# Antibody Fv variants against a tail assembly chaperone

Target, tail assembly chaperone: MTARAHNPRPGVVLEIIRERETQHAVWGEQNHPAGTGPDVMLLGTLSRFSNLRDVAKVHTDIKAHAGKVTFADILVEEVFEALAEEDPAKLRAELIQVAAVAAQWAEAIDRAEAAR

Starting Fv, with VH and VL each numbered sequentially: VH: EVQLLESGGGLVQPGGSLRLSCAASGFISDLDFLSWVRQAPGKGLEWVSSIIDVLRSTYYADSVKGRFTISRDNSKNTLYLQMNSLRAEDTAVYYCARFKFSRKNPEKSSVVWGQGTTVTVSS VL: QAVLTQPASLSASPGASASLTCTLRSGDSVEGLHIYWYQQKPGSPPQYLLRYISDSDKQQGSGVPSRFSGSKDASANAGILLISGLQSEDEADYYCMIWEDYDQVFGGGTKLTVL

A model of the two together, with the target as the first chain:
């Protein structure tokens, strides 16, 4: 006998897949330069992505230790880790982590709605 | 392995000034949380001040705000505590401590304490 | 009201276990907080023992024996330092610490006597 079989509603990951299908239907395959790296300036400003990554890391770490971390803090850290990365293989891994945090946050919203 | 060594303690009169140093052996990151913690004779540990270079931020206990200034010289790998307007209640052993956080790799978190330096504020 | 409250003293027999509590003030929750523990022997600086938030997120200090462990008692709103197999060398002062935003907050300390 298998473990309990169930037929849940489509997960957040399935919704992401459907959104990618929609984007492809509208825009086709898109290819842009990465625009990432430790010395790249946010919006042409005074702050480098590497500095923003480091600030976000310390901020998120301290809030986590104080029991006050938010999904927004975690997402900001992951985004700047990706934006500060210039190696394509490492950048790809960071982008997967960004997507995973966004999905985790959407799942948390769903759980909160179900518990009302 | 990081080691911390405090110096600069001594006897000083009320209203006087003193500068404590904490020399680090080994690498200290701009992401590390560096603190001064003091212990009055027969009392518990009391946080005094902290600095995080990457945030360009300093933090102080209410009991020392406006009188003490924490700073860091990265070229000398040294943390400082400038203490002004000293009071008898500032008499304590002063420790420096380094906190390293890692949310993604919790086993790389660490805490290192120095040996302490004694400050006595007395007439 | 103090942010962290520890009993001033605790006695236990060699070979027994000691459970040292670190209670948060009412209105704050121990859940989600990293609790740091330090040991201090007379005339010595504090020594880092361990950090605990959950069984999946904890850290033992370098060289700290496994008989030292952390936990939480949610009903008491407290962090717990458990010392099993007590030895005479465990007689010391024990401090808990938490972060309150960027501030560090220490408990008042517990003097453990091993009789």
């Amino acid at each position: 006998m298998t473990a309990r079989a169930h037929n849940p509603r489509p997960g957040v990951v399935l919704e992401i897949i459907r959104e990618r299908e929609t984007q492809h239907a509208v825009w086709g395959e898109q290819n842009h330069p990465a625009g990432t790296g430790p010395d790249v300036m946010l919006l042409g400003t005074l702050s480098r992505f590497s500095n923003l990554r480091d600030v976000a890391k310390v901020h998120t770490d301290i809030k986590a230790h104080a029991g006050k971390v938010t999904f927004a803090d975690i997402l900001v850290e992951e985004v700047f880790e990706a934006l500060a990365e210039e190696d394509p293989a490492k950048l790809r891994a960071e982008l997967i982590q960004v997507a995973a945090v966004a999905a985790q946050w959407a799942e948390a919203i769903d759980r909160a709605e179900a518990a009302r | 392995e990081v080691q911390l060594l405090e110096s600069g303690g001594g006897l000083v009169q009320p209203g006087g000034s003193l500068r404590l140093s904490c020399a680090a052996s080994g690498f200290i990151s701009d992401l590390d949380f560096l603190s001064w913690v003091r212990q009055a004779p027969g009392k518990g540990l009391e946080w005094v001040s902290s600095i995080i270079d990457v945030l360009r931020s300093t933090y102080y206990a209410d009991s020392v705000k406006g009188r003490f200034t924490i700073s860091r010289d990265n070229s000398k790998n040294t943390l400082y505590l400038q203490m002004n307007s000293l009071r008898a209640e500032d008499t304590a052993v002063y420790y420096c401590a380094r906190f390293k956080f890692s949310r993604k790799n919790p086993e790389k978190s660490s805490v290192v304490w120095g040996q302490g330096t004694t400050v006595t504020v007395s007439s | 009201q103090a942010v962290l409250t520890q009993p001033a003293s605790l006695s236990a027999s060699p070979g027994a276990s000691a459970s040292l509590t670190c209670t948060l003030r009412s209105g704050d929750s121990v859940e989600g907080l990293h609790i740091y523990w330090y040991q201090q022997k007379p005339g010595s600086p504090p020594q880092y023992l361990l950090r605990y938030i959950s069984d999946s997120d904890k850290q033992q200090g370098s060289g700290v024996p496994s008989r030292f462990s952390g936990s939480k008692d949610a009903s008491a709103n407290a962090g717990i330092l458990l010392i099993s197999g007590l030895q005479s060398e465990d007689e010391a002062d024990y401090y808990c610490m938490i972060w309150e935003d960027y501030d560090q907050v220490f408990g008042g300390g517990t003097k453990l006597t091993v009789l």

Every structure and effect reported here comes from a computed prediction of the interface, not from a measurement.

## Step 1: VL D101E

VL D101, in CDR-L3, forms a salt bridge with target K68. The replacement keeps the negative charge and lengthens the side chain by one carbon. Scored against the target, variant D101E shows no change in predicted affinity, and the starting design remains the baseline.

VL E101 only grazes target I62, A66 and K68, and the salt bridge is gone. VL W99 also loses its packing against target H65 and A66, while VH R103 gains contact with target A64. The level outcome suggests that the bridge to K68 is not essential.

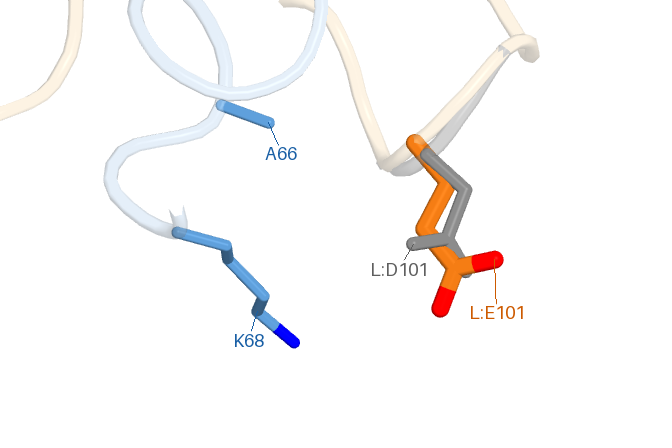
VL D101E with target A66 and K68, showing the old side chain in gray, the new one in orange and the target residues in blue. Dashes in these pictures mark polar contacts in a single prediction; the text follows the consensus of the predictions, so the two can differ.

## Step 2: VH V54I

VH V54, in CDR-H2, rests against the helical target residues D54, V55 and V58. Isoleucine adds a carbon and, like valine, branches at the beta carbon, next to the backbone. The complex with the V54I variant is predicted to hold together about as tightly as the baseline, so valine stays.

VH I54 touches the same target residues. The extra carbon appears to fit without reaching anything new.

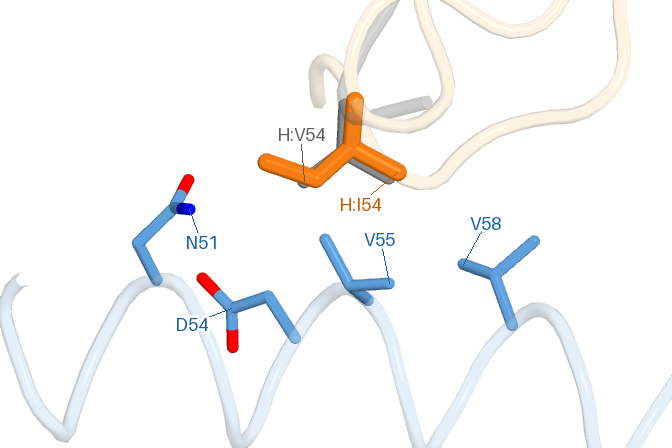
VH V54I beside target N51, D54, V55 and V58.

## Step 3: VL W99Y

VL W99, in CDR-L3, lies against target H65 and A66. This step tries the smaller aromatic ring of tyrosine; modelled binding to the target holds steady, and the baseline is unchanged.

VL Y99 keeps the contact with target A66 but leaves H65. Elsewhere, VL H34 gains a backbone-to-backbone hydrogen bond with target H65, and VH R103 loses its salt bridge to target E78. These shifts may offset each other, or a smaller ring may simply be enough here.

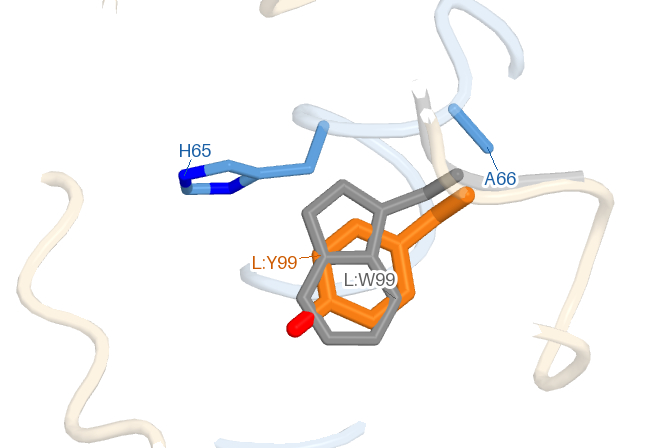
VL W99Y with target H65 and A66.

## Step 4: VH I52W/VL H34A/VL W99N

VH I52, in CDR-H2, touches target V58. VL H34, in CDR-L1, touches target H65, and VL W99 covers H65 and A66. The replacements add bulk at the first position and remove a ring from each of the others. Against the target, the triple variant shows a loss in predicted affinity and is set aside.

Its position on the target is too uncertain for contacts to be read. Tryptophan could crowd the helix at target V58, and asparagine offers little nonpolar surface to A66, but this step cannot assign the loss to any one replacement.

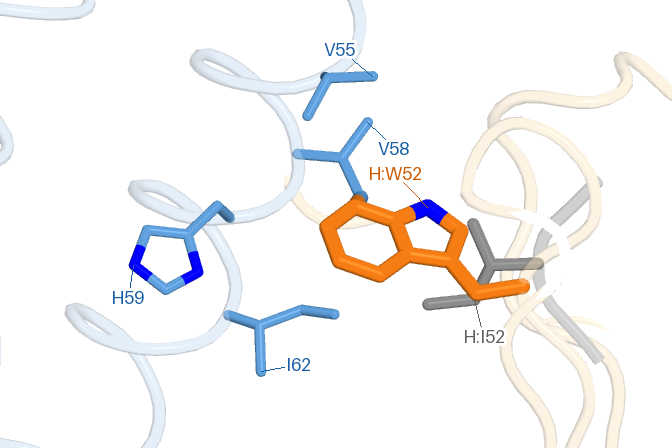
VH I52W with target V55, V58, H59 and I62.

## Step 5: VL H34Y

VL H34, which leans on target H65, becomes a larger tyrosine. The H34Y variant is expected to bind the target about as tightly as the baseline and is not carried forward.

VL Y34 reaches target A64 as well as H65, while VH R103 loses its salt bridge to target E78. The wider contact of a bigger ring seems to bring no net benefit.

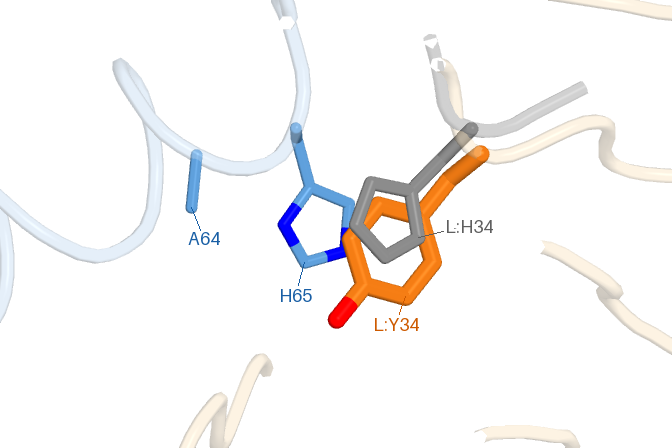
VL H34Y next to target A64 and H65.

## Step 6: VH V54M

VH V54 sits on target D54, V55 and V58. This step tries the longer, unbranched methionine; computed binding drops, and the baseline keeps valine.

No reliable bound arrangement emerges. Since isoleucine is tolerated, one reading is that this helical surface suits a compact, beta-branched side chain better than a long, flexible one.

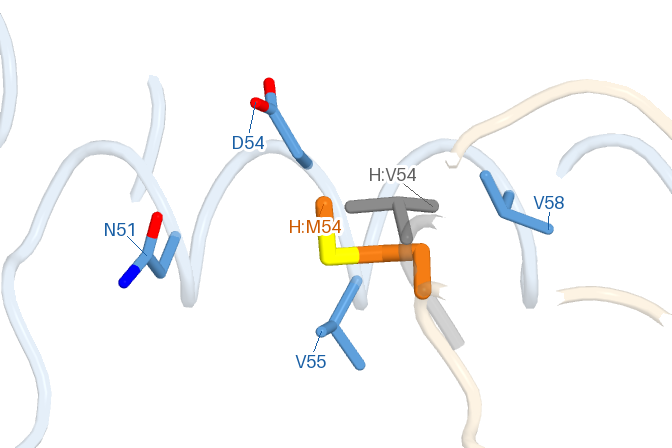
VH V54M with target N51, D54, V55 and V58.

## Step 7: VH R103L

VH R103, in CDR-H3, makes a backbone hydrogen bond with target D61 and salt bridges with target E77 and E78. Leucine is shorter and uncharged. Variant R103L, scored against the target, loses predicted affinity, so arginine is retained.

The variant cannot be placed with confidence. Leucine probably fits poorly because its side chain offers the acidic patch neither a positive charge nor a hydrogen bond donor.

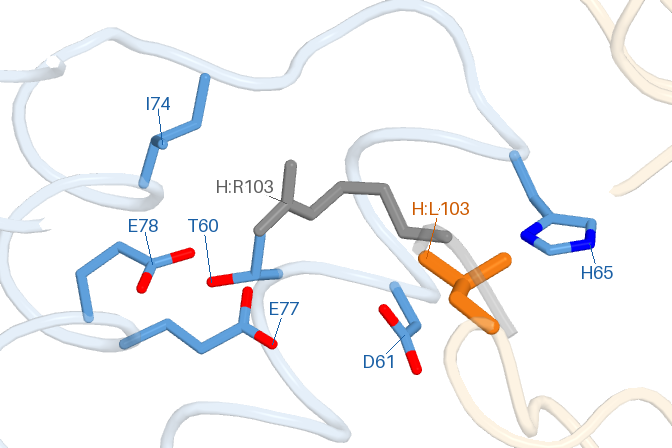
VH R103L among target T60, D61, H65, I74, E77 and E78.

## Step 8: VH K104T

VH K104, also in CDR-H3, forms salt bridges with target E78 and E81 and a hydrogen bond with target Q97. Threonine is polar, but short and neutral. The K104T complex is predicted to be less tightly bound than the baseline, and lysine stays.

The new contacts are uncertain. Threonine cannot form the salt bridges and is unlikely to span the distance that lysine does, which plausibly accounts for the loss.

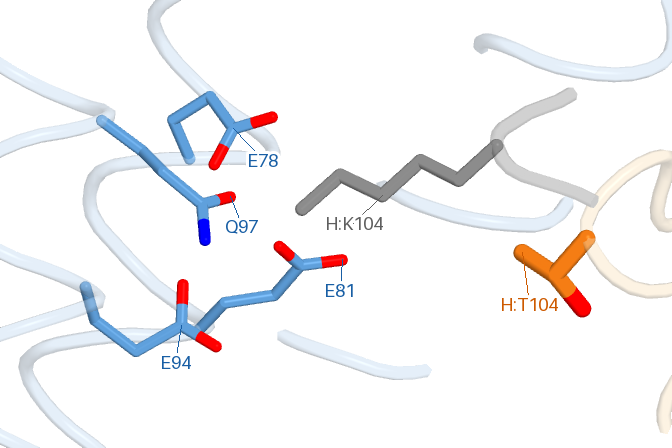
VH K104T, laid onto the earlier design's pose, with target E78, E81, E94 and Q97.

## Step 9: VH F101L/VH R103Y/VL D101E

VH F101, in CDR-H3, nestles against target D61, I62 and H65. VH R103 engages target D61, E77 and E78, and VL D101 pairs with target K68. With leucine, tyrosine and glutamate tried in their respective places, predicted binding holds about steady. The baseline stays as it is.

The bound geometry is unreliable, so contacts do not explain why losing arginine is tolerated here but not in step 7. Tyrosine's length and hydroxyl group may suit the acidic patch better than leucine does, or the other replacements may compensate.

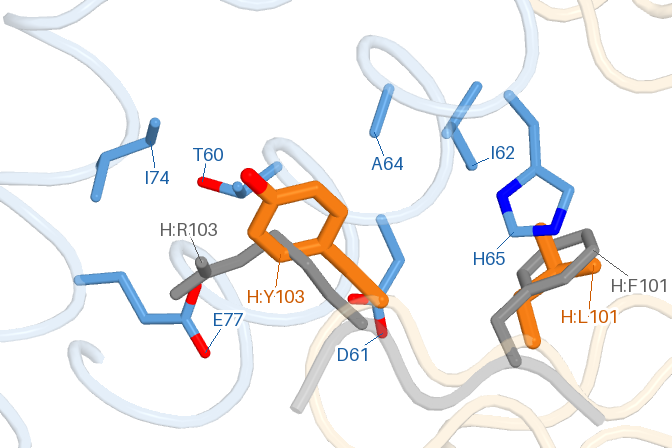
VH R103Y and VH F101L with target T60, D61, I62, A64, H65, I74 and E77.

## Step 10: VH L55V

VH L55, in CDR-H2, makes nonpolar contact with target V55 and V58. Valine keeps that character with a shorter reach. Scored against the target, variant L55V gives a loss in computed affinity and is dropped.

The prediction does not settle on a trustworthy pose. A likely explanation is that the shorter side chain falls short of the target's valines and leaves them less well covered.

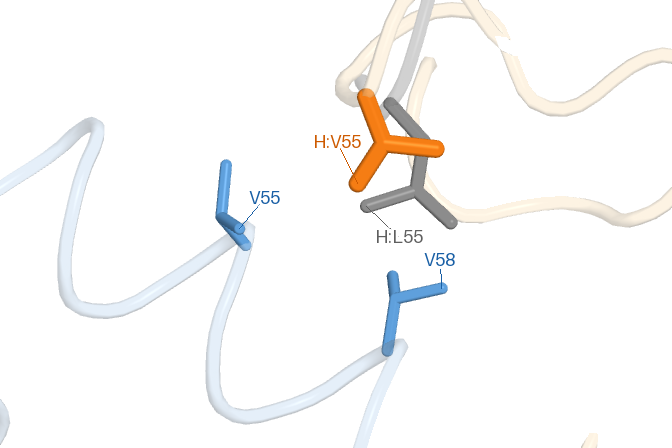
VH L55V with target V55 and V58.

## Step 11: VH S109E

VH S109, in CDR-H3, has no consistent contact with the target. Glutamate adds length and a negative charge. The S109E variant is predicted to bind more tightly than the baseline and becomes the new baseline.

VH E109 forms a hydrogen bond with target H65, and VH R103 gains packing against target I74. The carboxylate apparently reaches a histidine too distant for serine, adding a polar partner to a residue that both antibody chains already surround.

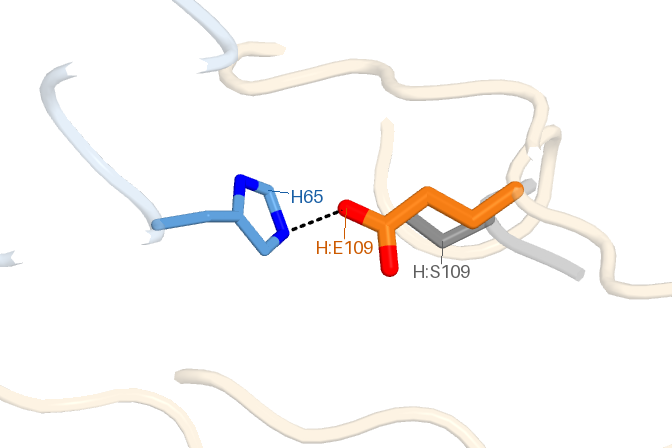
VH S109E with target H65.

## Step 12: VL H34A

In the baseline carrying VH S109E, VL H34 rests on target H65 and forms a hydrogen bond to the backbone of target A64. This step tries alanine as a single replacement; modelled binding rises sharply. VL H34A joins VH S109E in the baseline.

VL A34 still touches target H65, and their backbones now share a hydrogen bond. The bond to target A64 is gone, as is the one from VL Y36 to target H65. Removing the ring may let CDR-L1 settle more comfortably against the end of the helix, which fits the lack of gain with tyrosine. The backbone bond alone is unlikely to explain so large an effect, since it also appears in step 3 without benefit. The loss in step 4 may therefore stem from the companion replacements, although that variant also lacks VH E109.

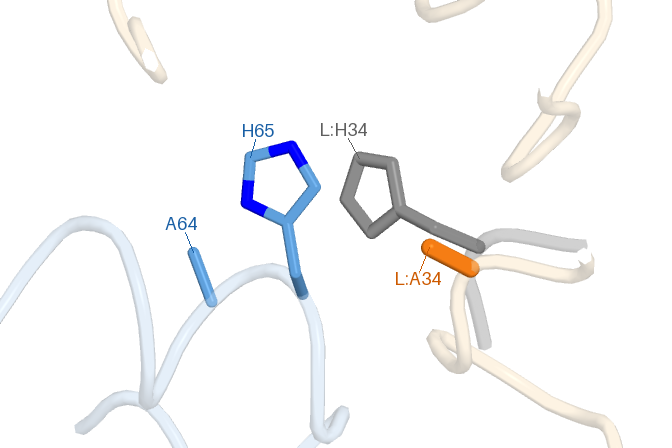
VL H34A with target A64 and H65.

## Step 13: VH I52V

VH I52 contacts target V58, and valine trims it by one carbon. Against the target, variant I52V shows essentially no change in predicted affinity, so isoleucine remains.

VH V52 only brushes target V58. Close packing from this position may matter little because VH L31, V54 and L55 also cover that residue.

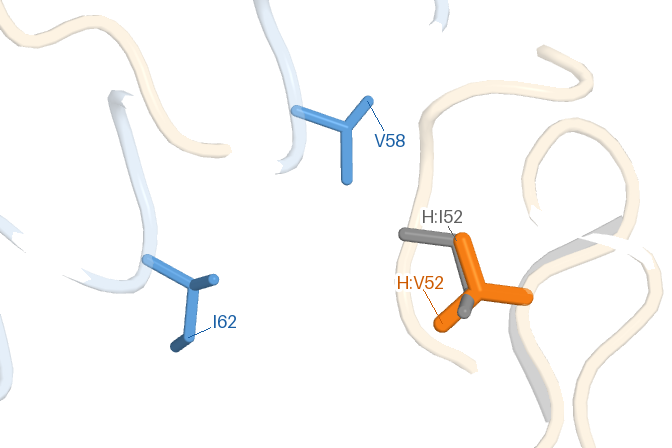
VH I52V near target V58 and I62.

## Step 14: VH V54L

In the current baseline, VH V54 lies against target D54 and V58. Leucine is larger and branches farther from the backbone. The V54L complex is computed to be less tightly bound than the baseline, which keeps valine.

VH L54 touches target D54 and V55 but loses V58. Isoleucine is the same size and is tolerated on the earlier baseline, so shape seems to matter more than volume. Both unfavorable replacements here, methionine and leucine, lack the beta branch.

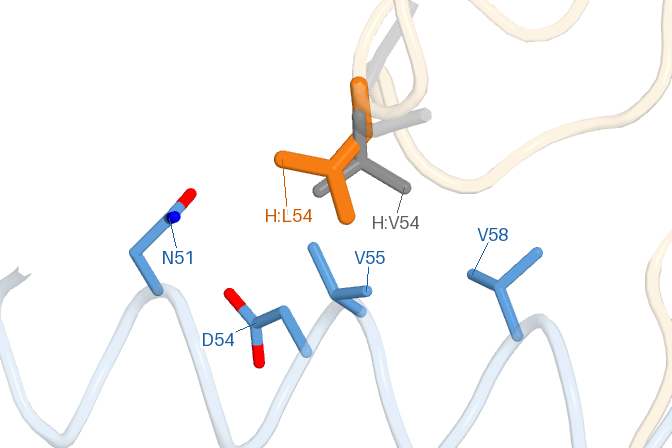
VH V54L alongside target N51, D54, V55 and V58.

## Step 15: VH F101L/VH S102D/VL G32N

VH F101 fits against target D61, I62 and H65 and makes a backbone hydrogen bond with target K57. VH S102 only skims target K57, D61 and H65, while VL G32, in CDR-L1, has marginal contact with target A64 and G67. With the three replacements tried together, predicted binding rises, and all three enter the baseline.

VH L101 preserves the contacts of phenylalanine, suggesting that an aromatic ring is unnecessary. VH D102 puts a negative charge near target D61, which would normally be unfavorable, and VL N32 makes only glancing contact with target A64, H65 and G67. VL W99 gains packing against target I62, perhaps through a small rearrangement around the leucine. These contacts do not clearly explain the gain, and no single replacement can take the credit.

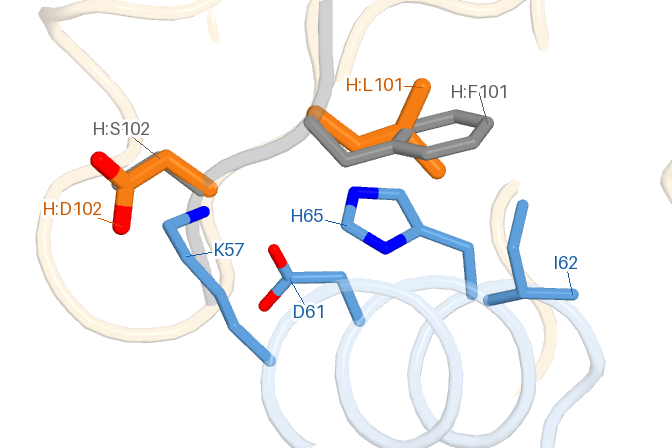
VH F101L and VH S102D with target K57, D61, I62 and H65.

## The best design: VH F101L/S102D/S109E with VL G32N/H34A

The best design combines steps 11, 12 and 15. It is predicted to bind far better than the starting Fv, and its interface is modelled with confidence.

Final sequence: VH: EVQLLESGGGLVQPGGSLRLSCAASGFISDLDFLSWVRQAPGKGLEWVSSIIDVLRSTYYADSVKGRFTISRDNSKNTLYLQMNSLRAEDTAVYYCARFKLDRKNPEKESVVWGQGTTVTVSS VL: QAVLTQPASLSASPGASASLTCTLRSGDSVENLAIYWYQQKPGSPPQYLLRYISDSDKQQGSGVPSRFSGSKDASANAGILLISGLQSEDEADYYCMIWEDYDQVFGGGTKLTVL

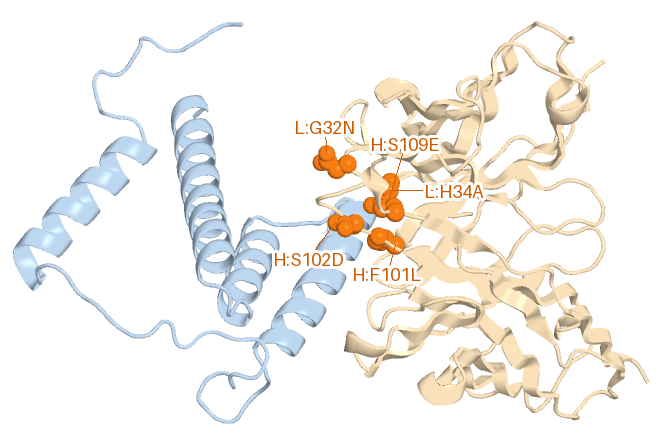
The whole final complex, with the target in pale blue, the binder in pale orange and the side chains that differ from the start as orange spheres.

## What this target wants from a binder

The predictions favor nonpolar cover along the helical face formed by target V55, V58 and I62. VH L31, I52, V54 and L55 gather around V58, while VH F33, VH L101, VL W99 and VL Y102 meet I62, with Y102 also hydrogen bonding to target H59. VH position 54 does best with beta-branched valine or isoleucine, and VH position 55 prefers the reach of leucine. VH position 52 tolerates a slight trim.

Around target H65, the favored arrangement is a small alanine at VL position 34, the largest predicted gain, with a hydrogen-bonding glutamate at VH position 109. VH L101, VL Y36 and the framework residue VL R51 also pack around this histidine. The nearby salt bridge from VL D101 to target K68 appears less important.

At the acidic patch of target E77, E78 and E81, the predictions favor long, positively charged side chains, supplied by VH R103 and K104. Tyrosine at VH position 103 is tolerated in one combination, though with an uncertain pose.

The replacements to avoid, by these predictions, are leucine at VH 103, threonine at VH 104, methionine or leucine at VH 54, valine at VH 55, and the combination VH I52W/VL H34A/VL W99N. VH F101L/VH S102D/VL G32N is favored only as a set and is no general reason to place an acid beside target D61.